# Substitutions in a nanobody against a PadR regulator

Our target is the transcription regulator PadR N-terminal domain-containing protein from Amycolatopsis.

Target sequence: MEISQLLKGVLDLAVLAVLREDDGYGYDVLRRLRQAGLDEVGDASVYGTLRRLYKGGLLTSYVVPSEEGPHRKYYSMNELGRRRLAESGNTWRTFAKTMDNLLGEAS

Starting nanobody, numbered sequentially along the chain: QVQLVESGGGLVQAGDSLTLSCAASGRTDDIDFMGWFRQHPGKEREFVASIDWEDGSTYYADSVKGRFTISRDDVKNMVYLQMNSLKPEDTAVYYCAANANDVVLLSPDEAQYWGQGTQVTVSS

Modelled complex:
Amino acid sequence: MEISQLLKGVLDLAVLAVLREDDGYGYDVLRRLRQAGLDEVGDASVYGTLRRLYKGGLLTSYVVPSEEGPHRKYYSMNELGRRRLAESGNTWRTFAKTMDNLLGEAS
Amino acid sequence: QVQLVESGGGLVQAGDSLTLSCAASGRTDDIDFMGWFRQHPGKEREFVASIDWEDGSTYYADSVKGRFTISRDDVKNMVYLQMNSLKPEDTAVYYCAANANDVVLLSPDEAQYWGQGTQVTVSS
Repeated sequence: MEISQLLKGVLDLAVLAVLREDDGYGYDVLRRLRQAGLDEVGDASVYGTLRRLYKGGLLTSYVVPSEEGPHRKYYSMNELGRRRLAESGNTWRTFAKTMDNLLGEAS
Repeated sequence: QVQLVESGGGLVQAGDSLTLSCAASGRTDDIDFMGWFRQHPGKEREFVASIDWEDGSTYYADSVKGRFTISRDDVKNMVYLQMNSLKPEDTAVYYCAANANDVVLLSPDEAQYWGQGTQVTVSS
């Protein structure tokens, strides 16, 4: 099973986790996901996830003007987004412990 | 992977109104901004108007503020440019453009996808 297939189920959670640390624009979020070890995540997937989370009411956005480069749209996790991160994080931790037990690995 | 097709261009008289349409197809779920640029004879493409696909925020070139209105139908994946009080200096090829990279679409360099263009001619 490829890492990219695992990511399909958890990309929302990963993006929220990145935004918990700091607001970000799409490329910045992509960079931070790859730095965390998710090297196979694609830019279209990250941009699409940000748009989906925004539509779901979990993010707000704002534009930062720039004199040297393009104006960028930043995303910020709102209170609903923080609650979703906490809930989904707990679900993931339970799932991960179950899988570790099934695979016979020490936690 | 996004295709853009403009329509609605033509010949009109100064003071007339005209609506341009742009249909997006393909991987349209990825679109962040759509907009319009125009190219006057012998000139580079210039920004006219753009719209944020998520929140509907609009941006206009100073030369068209108050006369042009950009709008969208995100169910049909359409963007429109309502052009009122047209002037001979509005004569140009109008291009639909889009991007998918969280950059506000304000210059040609920020567009990732382009239509073929539609001619608007405003006679005095």

Every effect on binding here is estimated from modeled structures, and none has been tested at the bench.

## 1. Asp52 to Glu, Leu106 to Phe

We begin with Asp52 to Glu in the nanobody's CDR2 and Leu106 to Phe in CDR3. Together they are predicted to destabilize the complex severely. Originally, Asp52 forms a salt bridge with target Lys73, and Leu106 rests against target His71. Larger side chains may fit poorly, but the mutant cannot be placed reliably. The starting sequence remains the best design so far.

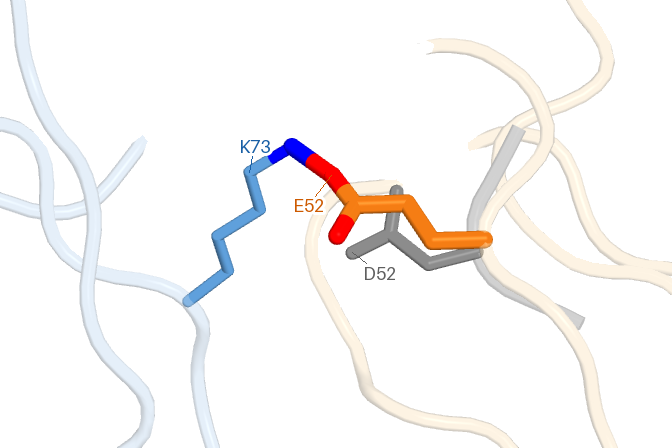
Asp52 to Glu beside target Lys73, with the old side chain gray, the new one orange and the target blue. These views use one predicted model apiece and draw its polar contacts as dashes; only those that persist from model to model count as bonds in the text.

## 2. Asp30 to Ser, Leu106 to Gly

Next come Asp30 to Ser in CDR1 and Leu106 to Gly, and this mutant is predicted to bind more weakly. Serine lacks the charge for Asp30's salt bridge with target Arg51, and glycine has no side chain to lay against target His71. Either loss could matter, though the new binding geometry is uncertain.

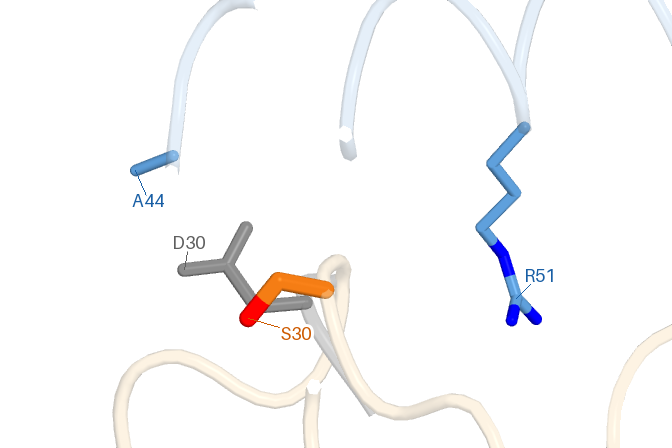
Asp30 to Ser near target Ala44 and Arg51.

## 3. Asp55 to Trp, Val103 to Leu

Asp55 to Trp in CDR2, with Val103 to Leu in CDR3, is predicted to be highly damaging. Asp55 grazes target Tyr54, Ser61 and Lys73, while Val103 sits against target Pro70. The added bulk may crowd these spots, but we have no dependable structure to check.

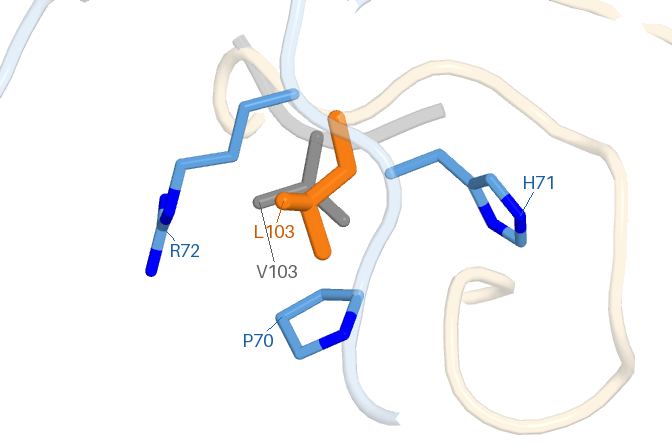
Val103 to Leu beside target Pro70, His71 and Arg72.

## 4. Asp30 to Ser, Val103 to Ala

Combine Asp30 to Ser with Val103 to Ala, and the nanobody is predicted to bind far more weakly. We remove a charge paired with target Arg51 and shorten the side chain on target Pro70. The model gives no convincing arrangement, and we cannot divide the blame.

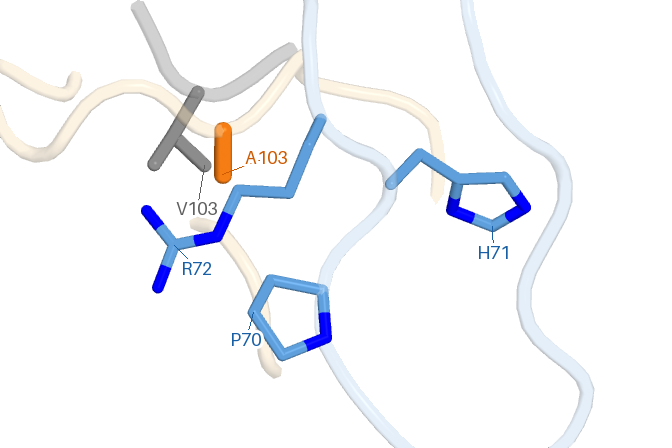
Val103 to Ala with target Pro70, His71 and Arg72.

## 5. Glu54 to Asp, Ser57 to Arg

Within CDR2, Glu54 to Asp and Ser57 to Arg are predicted to be tolerated, with little net change. The shorter acid keeps the salt bridge to target Lys73 and adds one to Lys55, but gives up packing on target Arg51 and Tyr75 and the hydrogen bond to the latter. Arg57 only brushes target Ser61 and Val63. Elsewhere, Asp32 gains a bridge to target Lys73 as Asp30 loses its own to Arg51. The trades seem to cancel, and we keep the starting design.

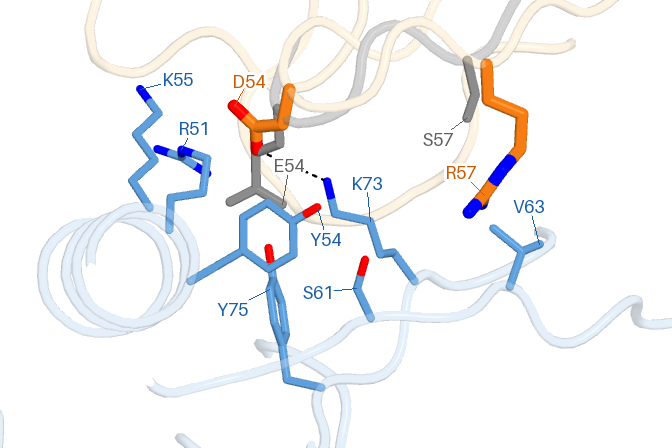
Glu54 to Asp and Ser57 to Arg among target Arg51, Tyr54, Lys55, Ser61, Val63, Lys73 and Tyr75.

## 6. Asp29 to Glu, Ser107 to Arg

Now take Asp29 to Glu in CDR1 and Ser107 to Arg in CDR3. The pair is predicted to stabilize the complex. Position 29 trades a backbone hydrogen bond with target Arg51 for a glancing contact, and Arg107 just reaches target Gly69 and Pro70, where serine had no lasting contact. Those light touches hardly explain the gain. Both substitutions enter the best design so far.

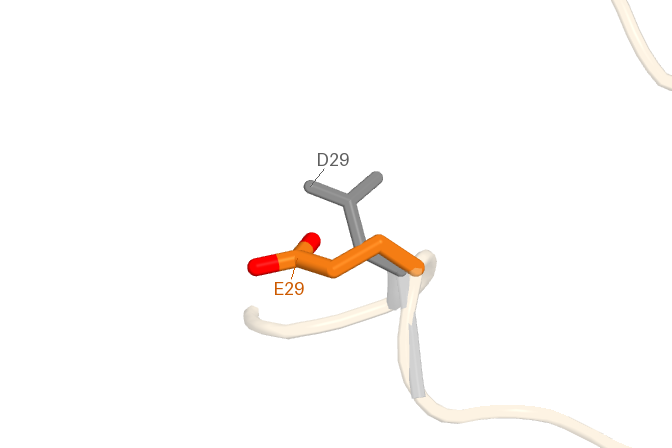
Asp29 to Glu, with no target residue near enough to draw.

## 7. Glu54 to Tyr, Tyr59 to Phe, Leu106 to His

Glu54 to Tyr and Tyr59 to Phe in CDR2, plus Leu106 to His, are predicted to destabilize the complex greatly. The new tyrosine lies against target Arg51 and Tyr54, but the salt bridge to Lys73 and hydrogen bond to Tyr75 disappear. Phe59 loses a faint contact with target Val63, Asn101 leaves target Tyr47, and His106 still meets target His71. The missing acid is a plausible cause.

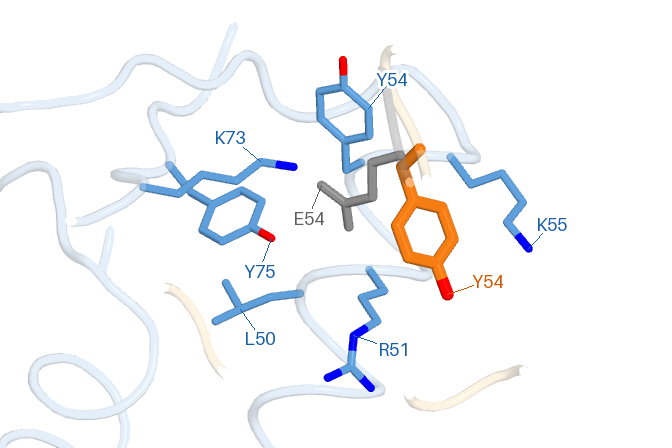
Glu54 to Tyr among target Arg51, Tyr54, Lys73 and Tyr75.

## 8. Glu54 to Met, Asp55 to Ser, Asp102 to Tyr

Here we have Glu54 to Met, Asp55 to Ser and, in CDR3, Asp102 to Tyr. The combination is predicted to be damaging. Met54 packs against the target without glutamate's polar links, and Ser55 barely participates. Tyr102 makes broad contact and a hydrogen bond to the backbone of target Tyr47, but loses those to Gly26 and Tyr27. Extra packing apparently cannot replace what the acids supply.

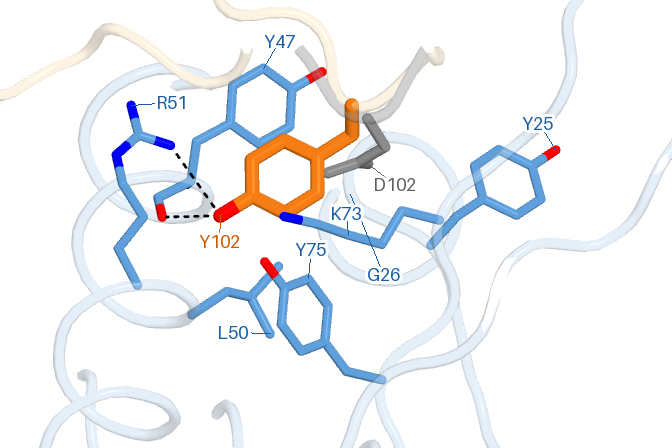
Asp102 to Tyr among target Tyr25, Gly26, Tyr47, Leu50, Lys73 and Tyr75.

## 9. Glu54 to Asp, Val103 to Ala

With Glu54 to Asp and Val103 to Ala, the mutant is predicted to bind much more weakly. Both side chains get shorter, one at target Lys73 and Tyr75, the other at target Pro70. That may loosen two loops at once, although the modeled placement is too uncertain to say.

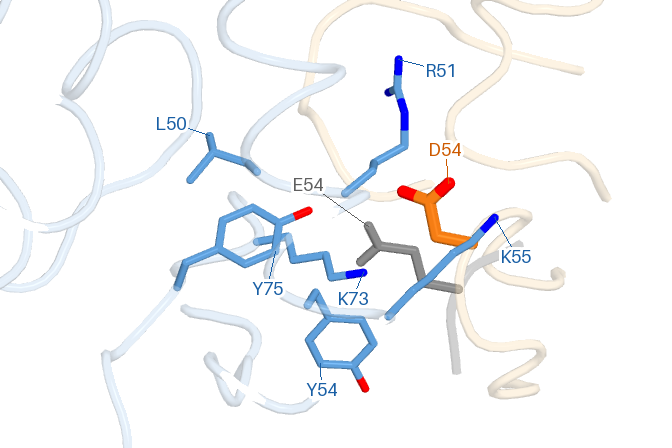
Glu54 to Asp near target Arg51, Tyr54, Lys55, Lys73 and Tyr75.

## 10. Ile31 to Ala, Asp52 to Glu, Asp102 to Glu

Ile31 to Ala in CDR1 joins Asp52 to Glu and Asp102 to Glu, a set predicted to be severely damaging. Ile31 only skims target Arg51, but Asp52 pairs with target Lys73, and Asp102 hydrogen-bonds to the target backbone at Gly26 and Tyr27. No trustworthy structure emerges. Since charge is conserved, side-chain length may be what matters.

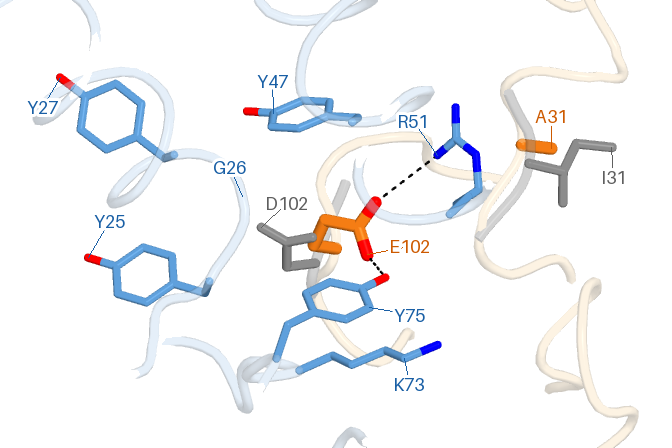
Asp102 to Glu and Ile31 to Ala with target Tyr25, Gly26, Tyr27, Arg51 and Lys73.

## 11. Asp32 to Tyr, Val103 to Ala

Asp32 to Tyr in CDR1, alongside Val103 to Ala, is predicted to destabilize the complex. Tyr32 replaces a salt bridge to target Arg51 with packing on Arg51 and Tyr75 and a hydrogen bond to the latter. Ala103 still meets target Pro70, now joined by the nanobody's Glu110. These contacts offer no clear explanation.

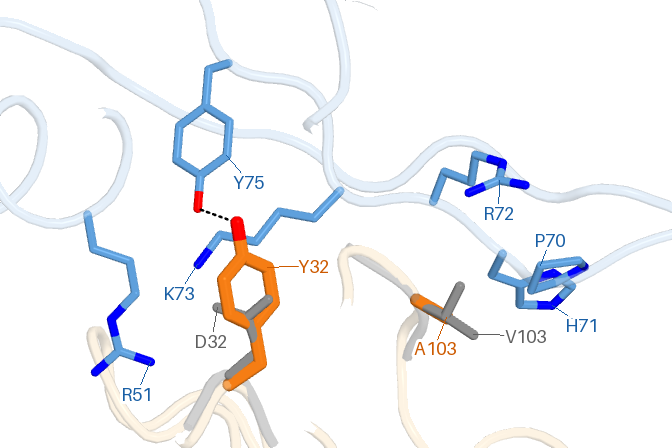
Asp32 to Tyr and Val103 to Ala with target Arg51, Pro70 and Tyr75.

## 12. Asp32 to Tyr, Glu54 to Asp

Asp32 to Tyr, this time with Glu54 to Asp, is predicted to be advantageous. Tyr32 lies against target Tyr47 and Arg51. Asp54 lets go of target Lys73 and Tyr75 and forms salt bridges with Arg51 and Lys55. Backbone hydrogen bonding to that arginine also moves from the nanobody's Asp30 to Glu29 and Ile31.

Notice that Arg51 loses one acidic partner and gains another. This may be why the substitutions work together when neither helped in earlier pairings. We carry both forward.

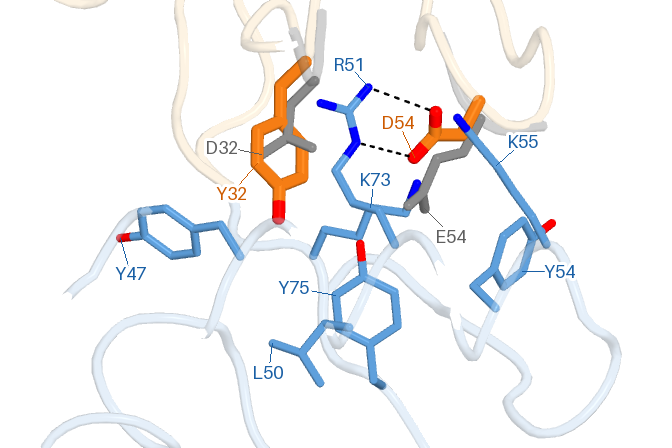
Glu54 to Asp and Asp32 to Tyr among target Tyr47, Arg51, Tyr54, Lys55, Lys73 and Tyr75.

## 13. Val103 to Ala, Glu110 to Asp

In CDR3, Val103 to Ala and Glu110 to Asp are predicted to leave binding about the same. Alanine preserves the packing on target Pro70, and either acid at 110 only grazes that proline. So alanine can be tolerated in this setting, but the best design so far stays as it is.

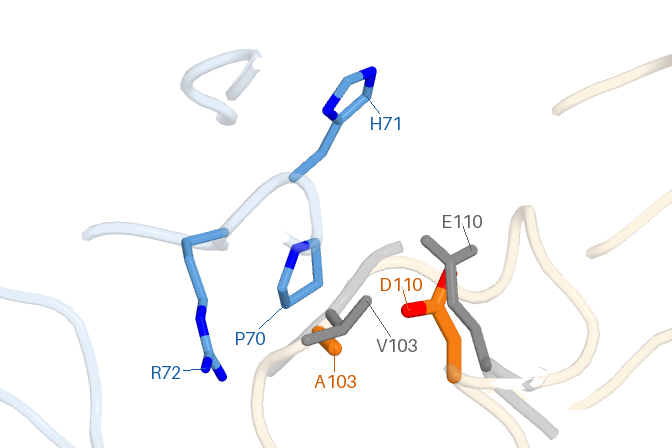
Val103 to Ala and Glu110 to Asp beside target Pro70, His71 and Arg72.

## 14. Tyr32 to Phe, Asp52 to Met

The mutant with Tyr32 to Phe and Asp52 to Met is predicted to bind far more weakly. Phenylalanine retains a ring that could meet target Tyr47 and Arg51, whereas methionine cannot form the salt bridge to target Lys73. That points toward position 52, though the substitutions are not separated and the structure is unreliable.

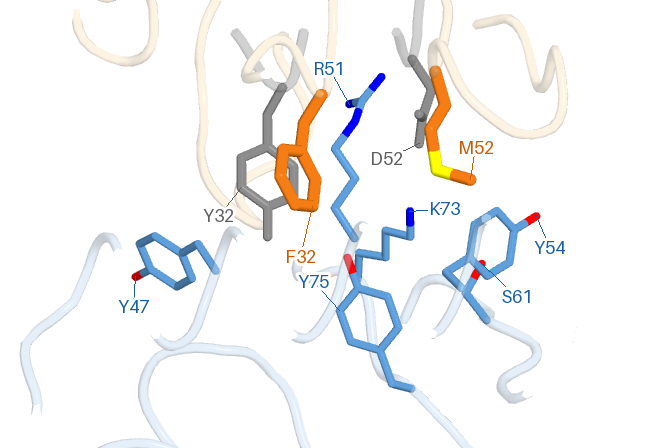
Tyr32 to Phe and Asp52 to Met with target Tyr47, Arg51 and Lys73.

## 15. Asp30 to Ser, Val103 to Ala

Asp30 to Ser and Val103 to Ala return, now on the best design so far, and are predicted to be damaging. Position 30 still brushes target Arg51, and position 103 still rests on target Pro70. The nanobody's Asp102 and Glu110 even gain contacts, so the interface does not account for the decline.

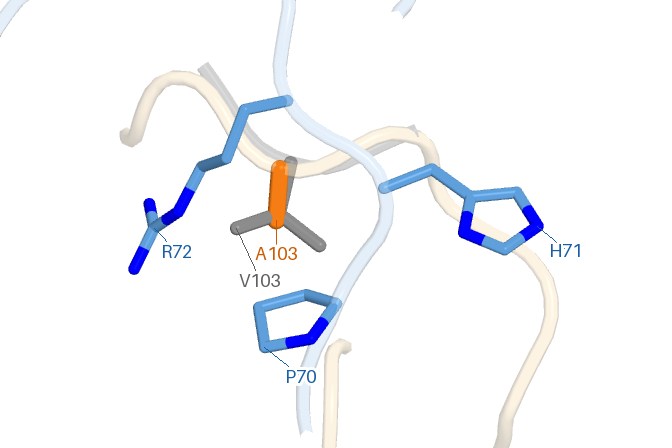
Val103 to Ala next to target Pro70, His71 and Arg72.

## 16. Asp30 to Ser, Asn101 to Tyr, Glu110 to Asp

Put Asp30 to Ser together with Asn101 to Tyr and Glu110 to Asp in CDR3, and the nanobody is predicted to bind more tightly. Positions 30 and 110 remain marginal. Tyr101 takes over asparagine's contact with target Tyr47, and Asp102 settles against that ring too, while losing a salt bridge to target Arg72. Aromatic packing is an attractive explanation, but it is not isolated here. All three substitutions go forward.

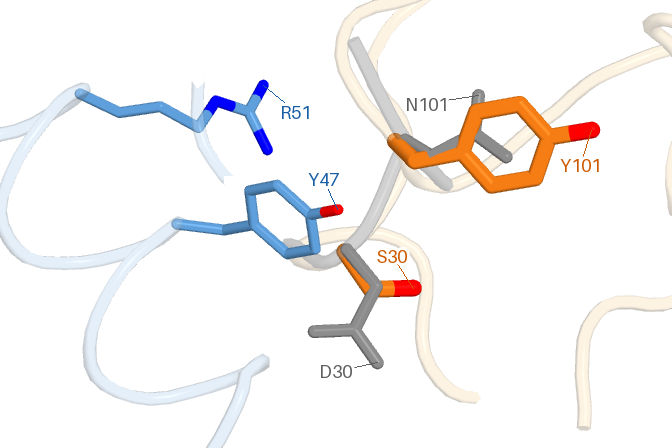
Asn101 to Tyr and Asp30 to Ser with target Tyr47 and Arg51.

## 17. Tyr101 to Asn, Val103 to Ala

Tyr101 to Asn with Val103 to Ala is predicted to destabilize the complex. Asn101 still meets target Tyr47, but Asp102 leaves that ring for target Tyr25 and Arg72. Ala103 keeps target Pro70 and loses valine's contact with Arg72. Reduced packing at either position could be responsible.

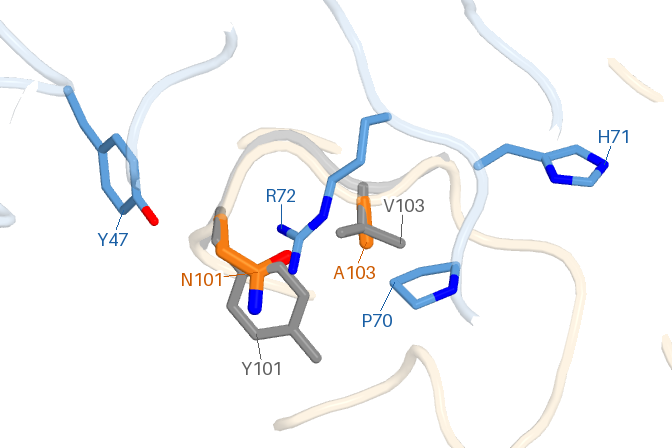
Val103 to Ala and Tyr101 to Asn with target Tyr47, Pro70, His71 and Arg72.

## 18. Tyr32 to Ile, Ala100 to Asp

Tyr32 to Ile and, in CDR3, Ala100 to Asp give a mutant predicted to bind more weakly. Isoleucine stays on target Arg51 but loses the packing on Tyr47 and the hydrogen bond to Tyr75. Asp100, like alanine, only skirts target Tyr47. Tyrosine's ring and hydroxyl seem useful, though the new charge may also carry a cost.

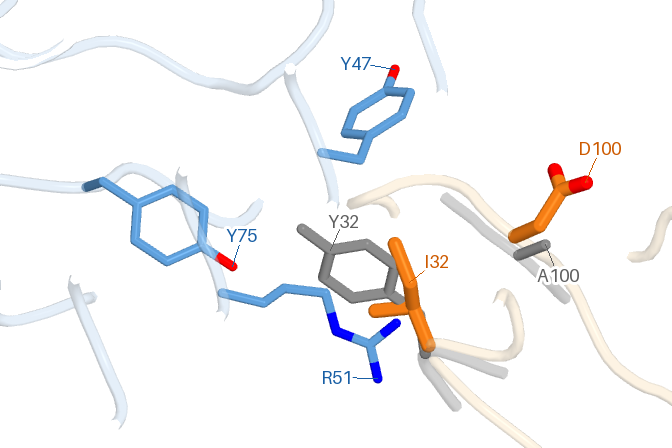
Tyr32 to Ile and Ala100 to Asp near target Tyr47, Arg51 and Tyr75.

## 19. Asp55 to Asn, Ala100 to Asn, Tyr101 to Asn

Asp55 to Asn, Ala100 to Asn and Tyr101 to Asn are together predicted to be damaging. Neutral Asn55 stays against target Tyr54 but loses the salt bridge to Lys73, which the nanobody's Asp54 picks up. Asn100 remains peripheral, positions 101 and 102 come off target Tyr47, and Tyr32 loses its hydrogen bond to target Tyr75. Several of these losses may contribute.

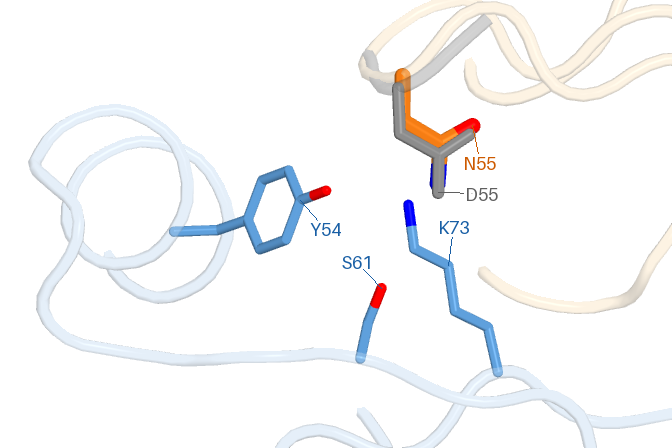
Asp55 to Asn beside target Tyr54, Ser61 and Lys73.

## What this target wants from a binder

The best design overall is mutant 16, predicted to bind far more tightly than the start, with a confidently modeled interface. It carries Asp29 to Glu, Asp30 to Ser, Asp32 to Tyr, Glu54 to Asp, Asn101 to Tyr, Ser107 to Arg and Glu110 to Asp.

Final sequence: QVQLVESGGGLVQAGDSLTLSCAASGRTESIYFMGWFRQHPGKEREFVASIDWDDGSTYYADSVKGRFTISRDDVKNMVYLQMNSLKPEDTAVYYCAANAYDVVLLRPDDAQYWGQGTQVTVSS

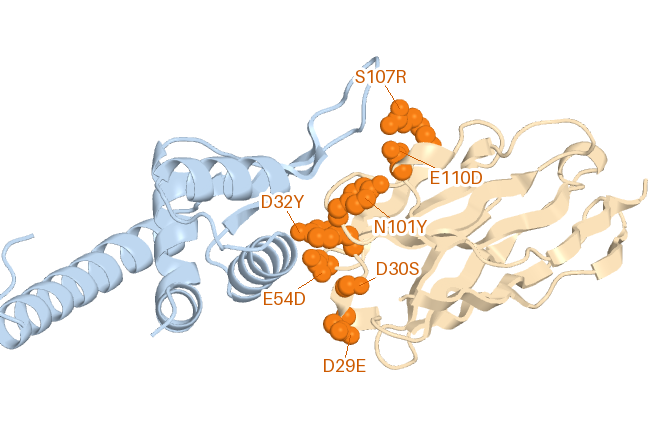
The whole final complex, with the target pale blue, the binder pale orange and side chains that differ from the start as orange spheres.

Because substitutions always came in groups, our lessons about single positions are inferences. The predictions favor short acids in CDR2 facing the target's basic patch: Asp52 and Asp55 for target Lys73, and Asp54, when paired with Tyr32, for target Arg51 and Lys55. They favor tyrosines at 32 and 101 around target Tyr47, with the CDR1 backbone holding target Arg51.

In CDR3, they favor Asp102 hydrogen-bonded to the target backbone, followed by hydrophobic Val103, Val104 and Leu106 along target Pro70, His71 and Val63. Val104, never varied, also pairs its backbone with target His71, and Arg107 reaches target Gly69.

What should we avoid? Every mutant that replaces Asp52, Asp102 or Leu106, or removes the acid at 54 or 55, is predicted to bind more weakly, and changing Val103 is at best tolerated. The predictions favor adding aromatic packing while keeping those acidic and hydrophobic anchors in place.